The target was a YopX protein domain-containing protein from Phragmitibacter flavus. Its site comprised a largely hydrophobic helical face, a neighbouring strand and the surrounding loops, and the binder was a 118-residue nanobody. All structures and effects described here were predicted by a structural model and, though plausible, were not verified by measurement.

Target sequence: MQRSKQTFIPKMTSFSPKSTKYLQVGHFWMIPIDDRRCACGVVLALVKNGDGKLDSRSFLAGLVDWTGRTVPDEDSIQGRRIVVERFTHIKTIQMSGGEVIGKVEPWWDRSSEISKDDSIPSAGYNVLTILAKKLAST

Starting nanobody sequence: QVQLQESGGGLVQPGGSLRLSCAASGSDISFHDMGWYRQVPGKERELVATIYFEGQTSFADSARGRFTISRGNAKNTVYLQMNNLKPEDTAVYYCWSKLVLVPDGKTWGQGTQVTVSS

The two are predicted to dock like this:
């Protein structure tokens, strides 16, 4: 009997992007905290460089005010506060141990493509994971 | 709650240097963004420098290249090194602290006066 396979339609195939050309605003990924819990990162905006083209390596990432014992999904994260934002490298998704696993409709009020702005810090690969662990300990 | 105590202000000639200290007590600052504002009487406070909890720094244009900000983990203290001081740097300098992930305002100290005058 193949009823479960025939009726199951995955919402999105997960992927590990090598370039921001595969990202869209609202894509989200799992950030493992420990062997039982995770947090959620989200693409808040894509970055334009000085020639007006998309920066192929950098994007604006957010950390969602959510932790859970299951992978994040649209229903669990939609509308929650974005507790930190950072410009970061595309490898942050892979280096945090995750892949893009879904997409939300943005609830934040921000242009989908932006230039880098000194008022928002840049972050290395580990900053969102460090903050995710702090979020879970509260 | 974190309490902040600034020190290191004083009178200095143009071109001189000062190092301000901001000693924190009541909480460990390892998950705090820290920084400095300054205020000239009758004007709004101006953000001077920020050190984020992970170590990234940012500076106002007026301070860039002349000031550095650092964190002394063992002393729970943040420092502002001010070089090549100018009369327009004269102000009260306030340290501030913001616990990451928590919304709303900064905690700040009582301030320390910096006067740059020949």
């Amino acid at each position: 009997m193949q009823r479960s396979k025939q009726t199951f339609i995955p919402k999105m195939t997960s992927f590990s992007p090598k370039s921001t050309k595969y990202l869209q605003v609202g894509h989200f990924w799992m950030i493992p905290i420990d062997d039982r819990r995770c947090a959620c990162g989200v693409v808040l905006a894509l970055v334009k460089n000085g020639d007006g083209k998309l920066d192929s390596r950098s994007f604006l990432a957010g950390l969602v005010d959510w932790t859970g014992r299951t992978v994040p999904d649209e229903d669990s994260i939609q509308g929650r506060r974005i507790v930190v934002e950072r410009f970061t490298h595309i490898k942050t998704i892979q280096m945090s141990g995750g892949e893009v696993i879904g997409k939300v409709e943005p609830w934040w009020d921000r242009s989908s493509e932006i230039s880098k702005d000194d008022s928002i810090p840049s972050a290395g690969y580990n900053v969102l994971t460090i903050l995710a662990k702090k979020l879970a300990s509260t | 709650q974190v309490q902040l105590q600034e020190s290191g202000g004083g009178l200095v000639q143009p071109g001189g240097s000062l190092r301000l200290s901001c000693a924190a007590s009541g909480s460990d600052i390892s998950f705090h963004d820290m920084g400095w504002y300054r205020q000239v009487p009758g004007k709004e406070r101006e953000l001077v420098a920020t050190i984020y909890f992970e170590g990234q720094t940012s500076f106002a244009d007026s301070a860039r290249g002349r000031f550095t900000i650092s964190r002394g983990n063992a002393k729970n203290t943040v420092y502002l090194q001010m070089n090549n001081l100018k009369p327009e740097d004269t102000a009260v300098y306030y340290c501030w602290s913001k616990l990451v992930l928590v919304p709303d305002g900064k905690t700040w100290g009582q301030g320390t006066q910096v006067t740059v005058s020949s």

Residues were numbered sequentially along each chain, not by an antibody scheme. Initially, binder F31 (CDR1), F53 (CDR2), V100 and L101 (CDR3) covered the target's helical face from V127 to L135, while binder E54 formed a salt bridge with target R86. Each step modified the best design so far, termed the baseline.

In step 1, the Y52W replacement, engineered into the starting design, tightened predicted binding. Both side chains at this CDR2 position lay against target P121, and binder F31 gained a contact with target L131. The broader indole probably covered the proline ring more effectively. W52 was carried forward.

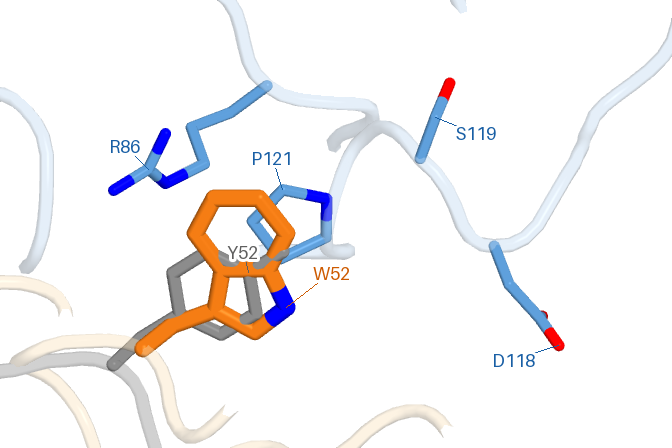
Y52W is shown with target R86, D118, S119 and P121, with the old side chain in gray, the new one in orange and target residues in blue. These views use one predicted model apiece and draw its polar contacts as dashes; a bond that most other predictions lack is treated as absent in the text.

In step 2, according to the prediction, W52Q with Q56F made the binder far worse at holding the target. Both original residues had contacted target P121, and Q56 had hydrogen-bonded to the backbone of target S122. Neither new side chain could be placed reliably. Losing the indole or the hydrogen bond could have been responsible, and the pair was discarded.

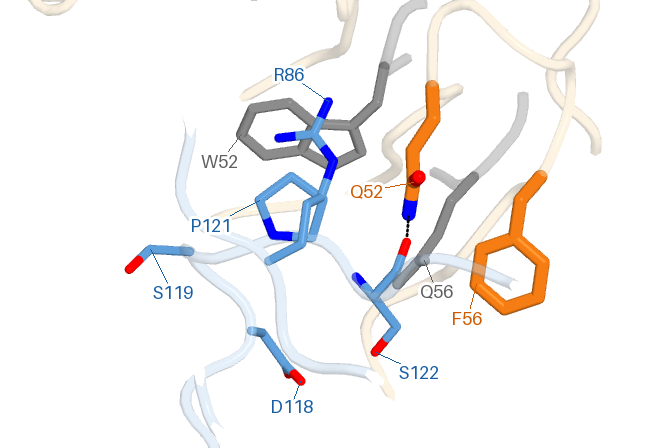
W52Q and Q56F are shown with target S119, P121 and S122.

In step 3, introducing W52L and F53Q was predicted to lower binding sharply. W52 had rested on target P121, and F53 on target V127 and L131, whereas their replacements had no well-defined positions. Removing both aromatic rings probably cost hydrophobic packing, although their effects were not separated. The baseline stood.

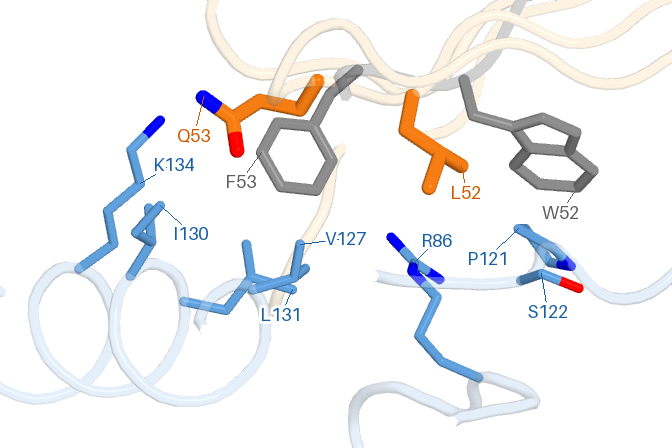
W52L and F53Q are shown with target P121, V127 and L131.

In step 4, modelled binding after Q56I was worse than that of the baseline. The isoleucine's placement was uncertain, and its hydrocarbon side chain could not reproduce the glutamine's hydrogen bond to the target S122 backbone. This suggested a need for a polar group, and Q56 was retained.

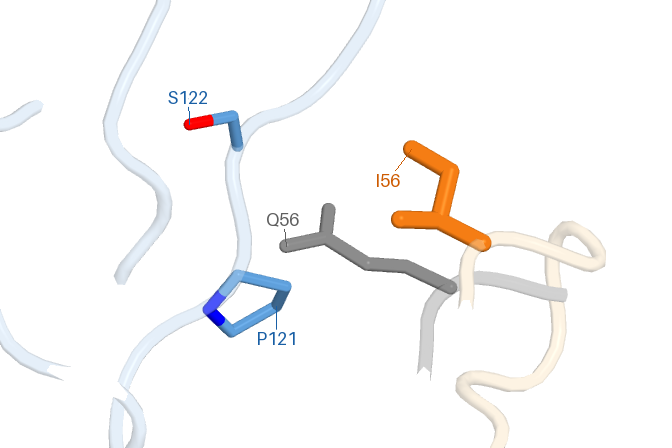
Q56I is shown with target P121 and S122.

In step 5, relative to the baseline, F31L made the nanobody a far poorer predicted binder. The phenylalanine had spanned target I130, L131 and K134, but no dependable arrangement emerged for leucine. The smaller side chain may have been unable to cover this stretch of helix, and F31 stayed.

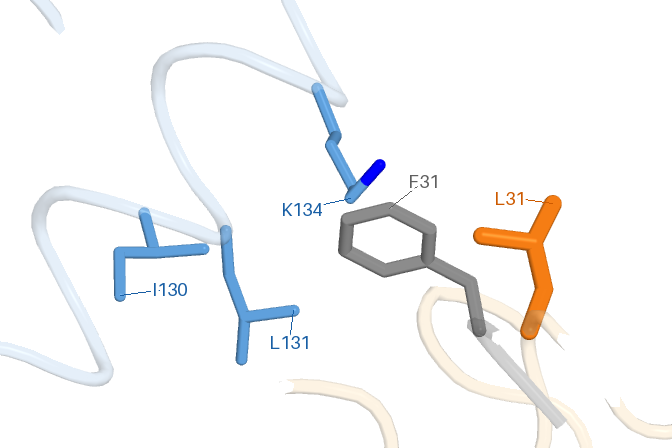
F31L is shown with target I130, L131 and K134.

In step 6, F53Y, engineered into the baseline, greatly loosened predicted binding. F53 had lain against target V127 and L131, while the tyrosine's position was unresolved. The added hydroxyl may have been hard to accommodate in this particular design, and the replacement was set aside.

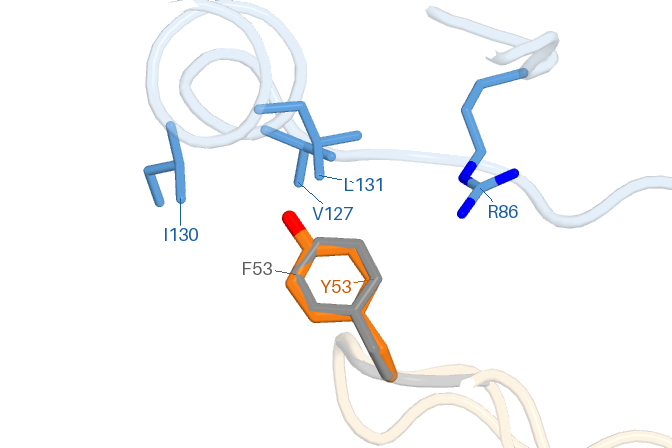
F53Y is shown with target R86, V127, I130 and L131.

In step 7, according to the prediction, L101I made the binder better at holding the target. Isoleucine kept the contacts with target L131, K134 and L135 but lost that with V83. Meanwhile, binder V100 reached target V84, and binder D104 formed a salt bridge with target R81. Branching nearer the backbone may have reseated CDR3, and I101 entered the baseline.

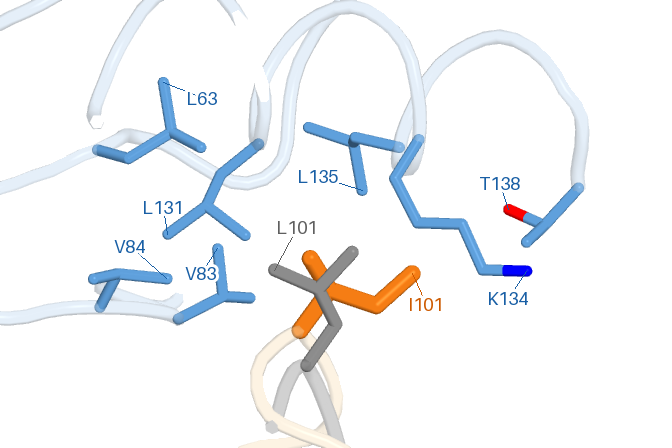
L101I is shown with target V83, V84, L131, K134 and L135.

In step 8, introducing S58R raised computed binding. Serine at this CDR2 position had touched target D118. Arginine formed a salt bridge with that aspartate and extended to target S119, suggesting that a long, positive side chain suited this acidic spot. R58 was adopted.

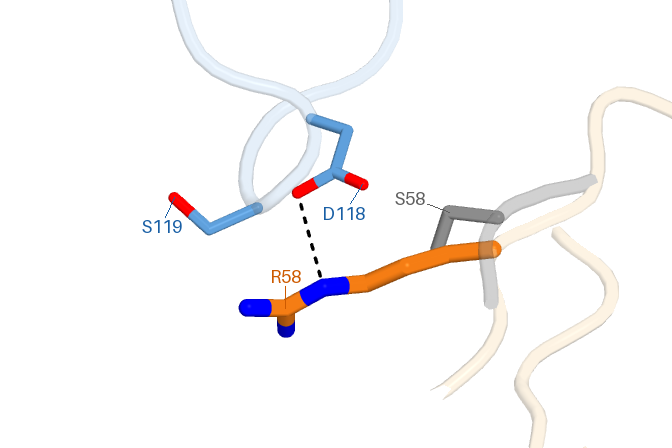
S58R is shown with target D118 and S119.

In step 9, predicted binding after V102R and G105S was better than that of the baseline. Neither CDR3 position had engaged the target consistently, and afterwards R102 only grazed target T138 while S105 remained unengaged. Binder E54 gained packing against target R86, and binder F53 lost its contact with target V127. These changes did not clearly explain the gain. Both replacements were kept.

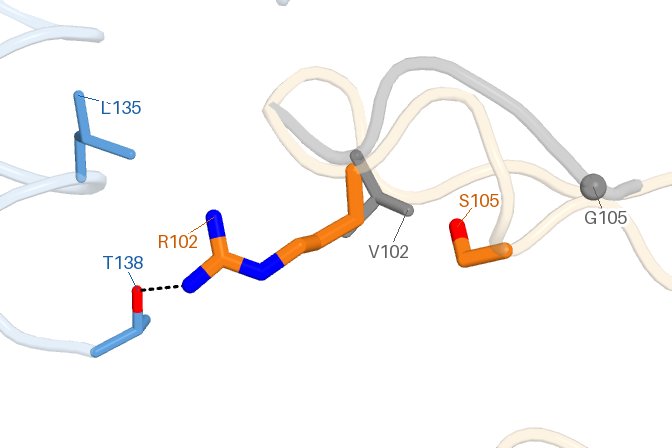
V102R and G105S are shown with target L135 and T138.

In step 10, relative to the baseline, H32Y with I101V gave a roughly equivalent predicted binder. Neither residue at CDR1 position 32 made a persistent target contact. Valine, still branched and hydrophobic, gave up target T138 but retained L131, K134 and L135. The baseline was unchanged.

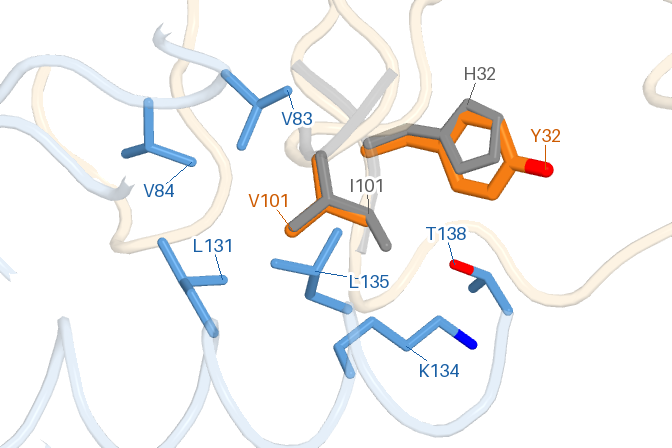
H32Y and I101V are shown with target L131, K134, L135 and T138.

In step 11, R58L, I101M and P103Q, engineered together into the baseline, markedly loosened modelled binding. Leucine still touched target D118 but could not pair with its charge, methionine exchanged target T138 for V83, and glutamine lost the proline's contact with target V83. Other losses included the salt bridge between binder D33 and target R86. No single replacement could be blamed, and all were dropped.

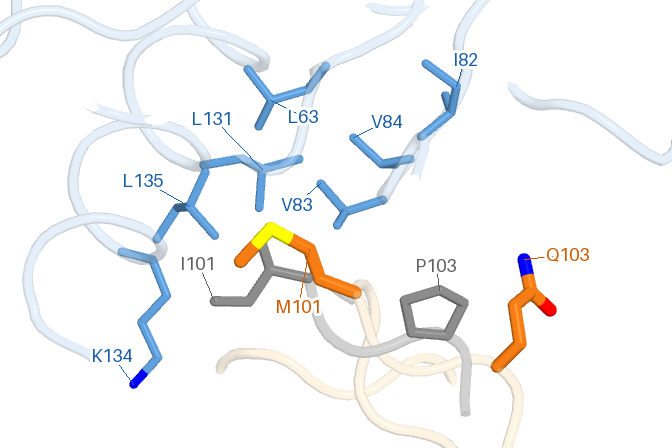
I101M and P103Q are shown with target V83, L131, K134 and L135.

In step 12, according to the prediction, L99W made the binder far worse at holding the target. This CDR3 leucine had only brushed target K134, whereas tryptophan lay against target T138. Binder F53 regained target V127, and binder R102 formed a salt bridge with target D65. These added contacts left the decline unexplained, and L99 stayed.

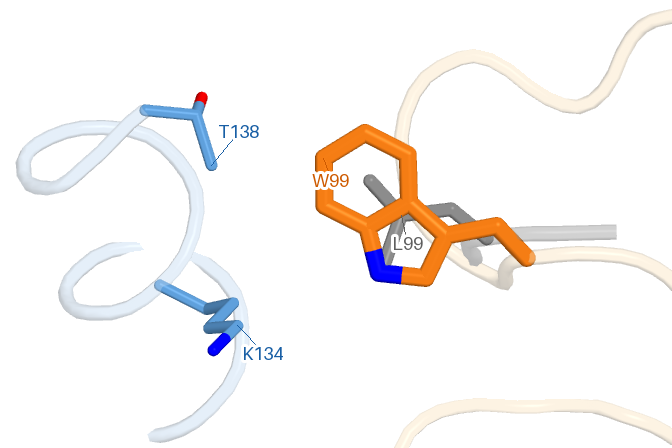
L99W is shown with target K134 and T138.

In step 13, introducing F53Y, I101V and K106D was predicted to raise binding. Tyrosine contacted target V127 as well as L131, valine kept the helix contacts but lost target T138, and binder position 106 had no stable target contact before or after. Because F53Y alone had fared badly in step 6, its effect appeared to depend on the surrounding sequence. The gain could not be assigned to one replacement, and all three were carried forward.

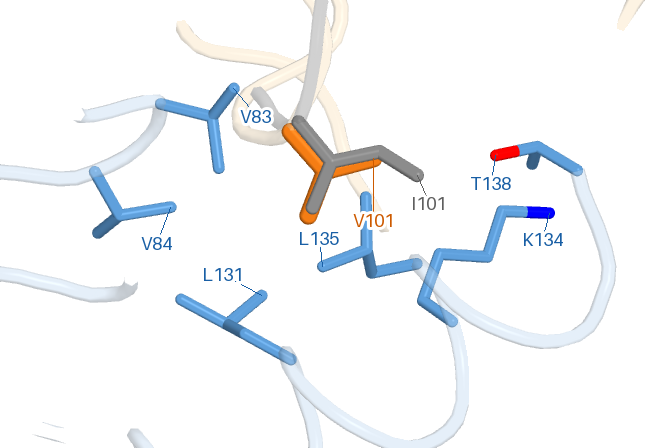
I101V is shown with target L131, K134, L135 and T138.

In step 14, computed binding after V100E and D104P was far worse than that of the baseline. V100 had nestled against target V84 and L131, and D104 had paired with target R81. Neither replacement could be located with confidence. A charge in a hydrophobic patch, a lost salt bridge or a constrained backbone could each have contributed, and the pair was rejected.

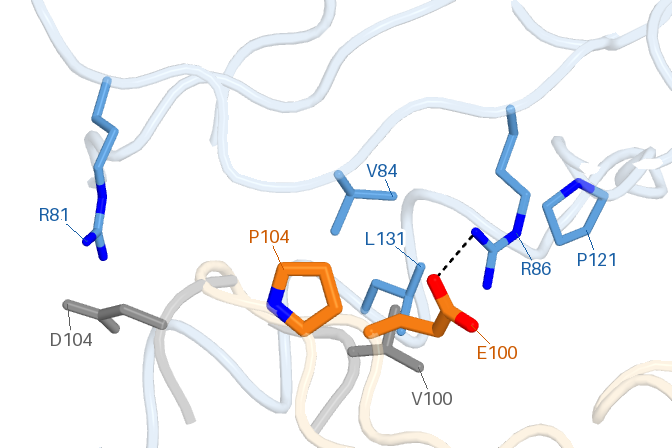
V100E and D104P are shown with target R81, V84 and L131.

In step 15, relative to the baseline, E54Q made the nanobody a much poorer predicted binder. Glutamine hydrogen-bonded to target R86 and the S122 backbone, replacing the glutamate's salt bridge to R86 and packing against R86 and V127. Binder D33 also lost its bridge to target R86, and binder V100 its contact with target V84. Since the two side chains were similar in size, charge seemed decisive, and E54 was retained.

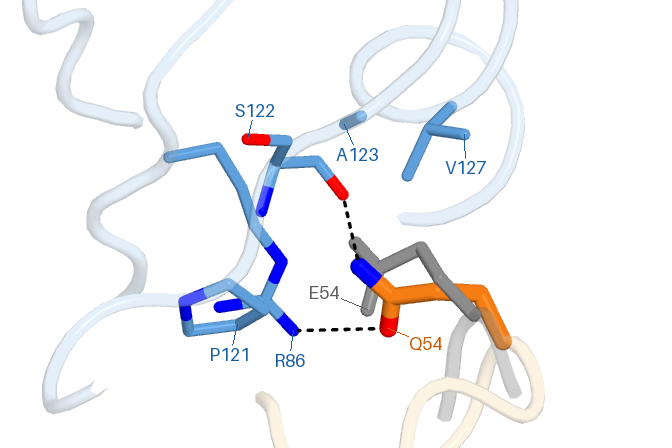
E54Q is shown with target R86, S122 and V127.

In step 16, V100I, engineered into the baseline, loosened predicted binding. Isoleucine kept target V84 and L131 and added R86, but binder R102 lost a hydrogen bond to target T138. The extra bulk may have displaced CDR3, and valine was kept.

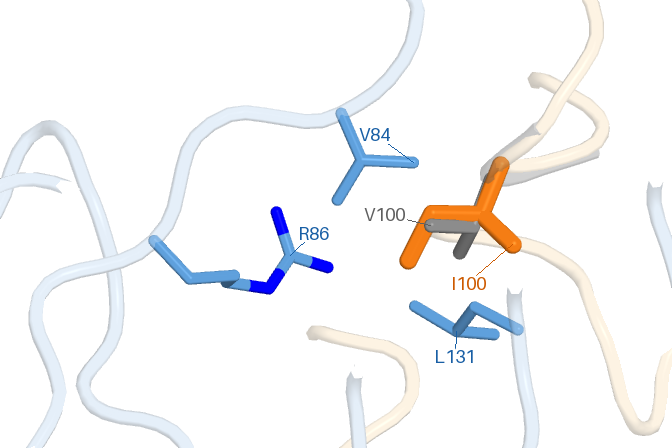
V100I is shown with target V84, R86 and L131.

In step 17, according to the prediction, R58K left the binder about as good at holding the target. Lysine lost the contact with target S119 but preserved the salt bridge to target D118, suggesting that the charge pair mattered more. R58 remained in the baseline.

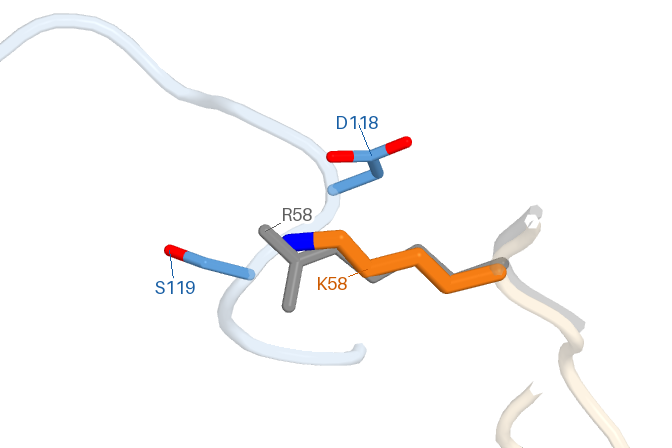
R58K is shown with target D118 and S119.

In step 18, introducing R58S lowered modelled binding. Serine hydrogen-bonded to target D118 but formed no salt bridge and did not reach target S119. The reversal of step 8 again pointed to the value of a positive charge, and R58 was retained.

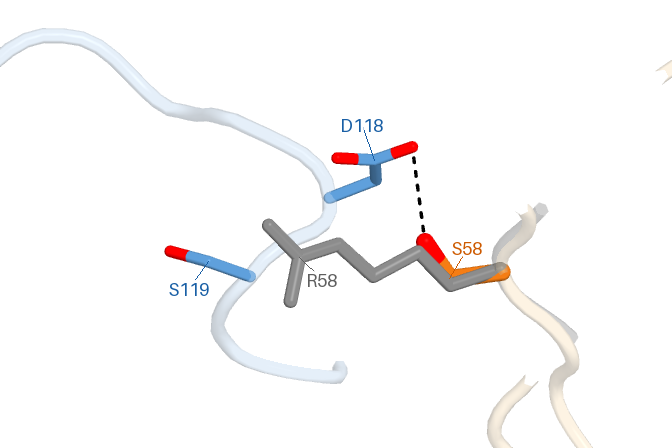
R58S is shown with target D118 and S119.

The best design overall came from step 13 and was predicted to bind far better than the starting nanobody. It carried Y52W, F53Y, S58R, L101V, V102R, G105S and K106D.

Final sequence: QVQLQESGGGLVQPGGSLRLSCAASGSDISFHDMGWYRQVPGKERELVATIWYEGQTRFADSARGRFTISRGNAKNTVYLQMNNLKPEDTAVYYCWSKLVVRPDSDTWGQGTQVTVSS

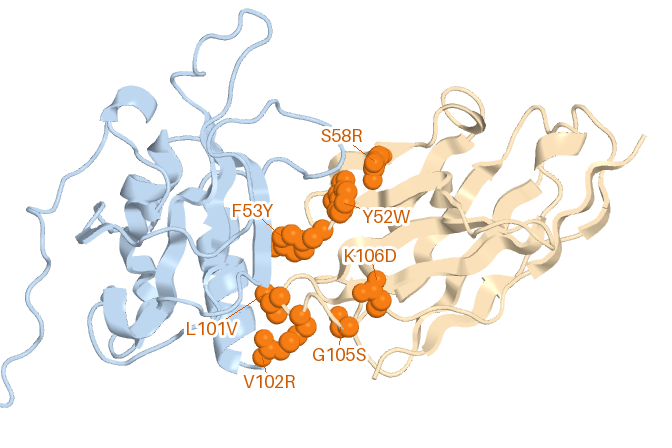
The final complex is shown with the target in pale blue, the binder in pale orange and side chains differing from the start as orange spheres.

Overall, the predictions favored hydrophobic coverage of the target helix, with binder F31 across target I130, L131 and K134, and an aromatic ring at binder position 53 against target V127 and L131. Tyrosine served there only alongside other changes. In CDR3, they favored valine at position 100 and isoleucine or valine at 101. At the target's P121–S122 loop, they preferred binder W52 for packing and Q56 for a backbone hydrogen bond.

Around this core, the predictions favored complementary charges: binder E54 and D33 against target R86, arginine or lysine at binder position 58 against target D118, and binder D104 against target R81, although D33 and D104 were never varied alone. They disfavored neutralizing binder positions 54 or 58, removing the interface's aromatic rings, making position 56 hydrophobic and enlarging positions 99 or 100.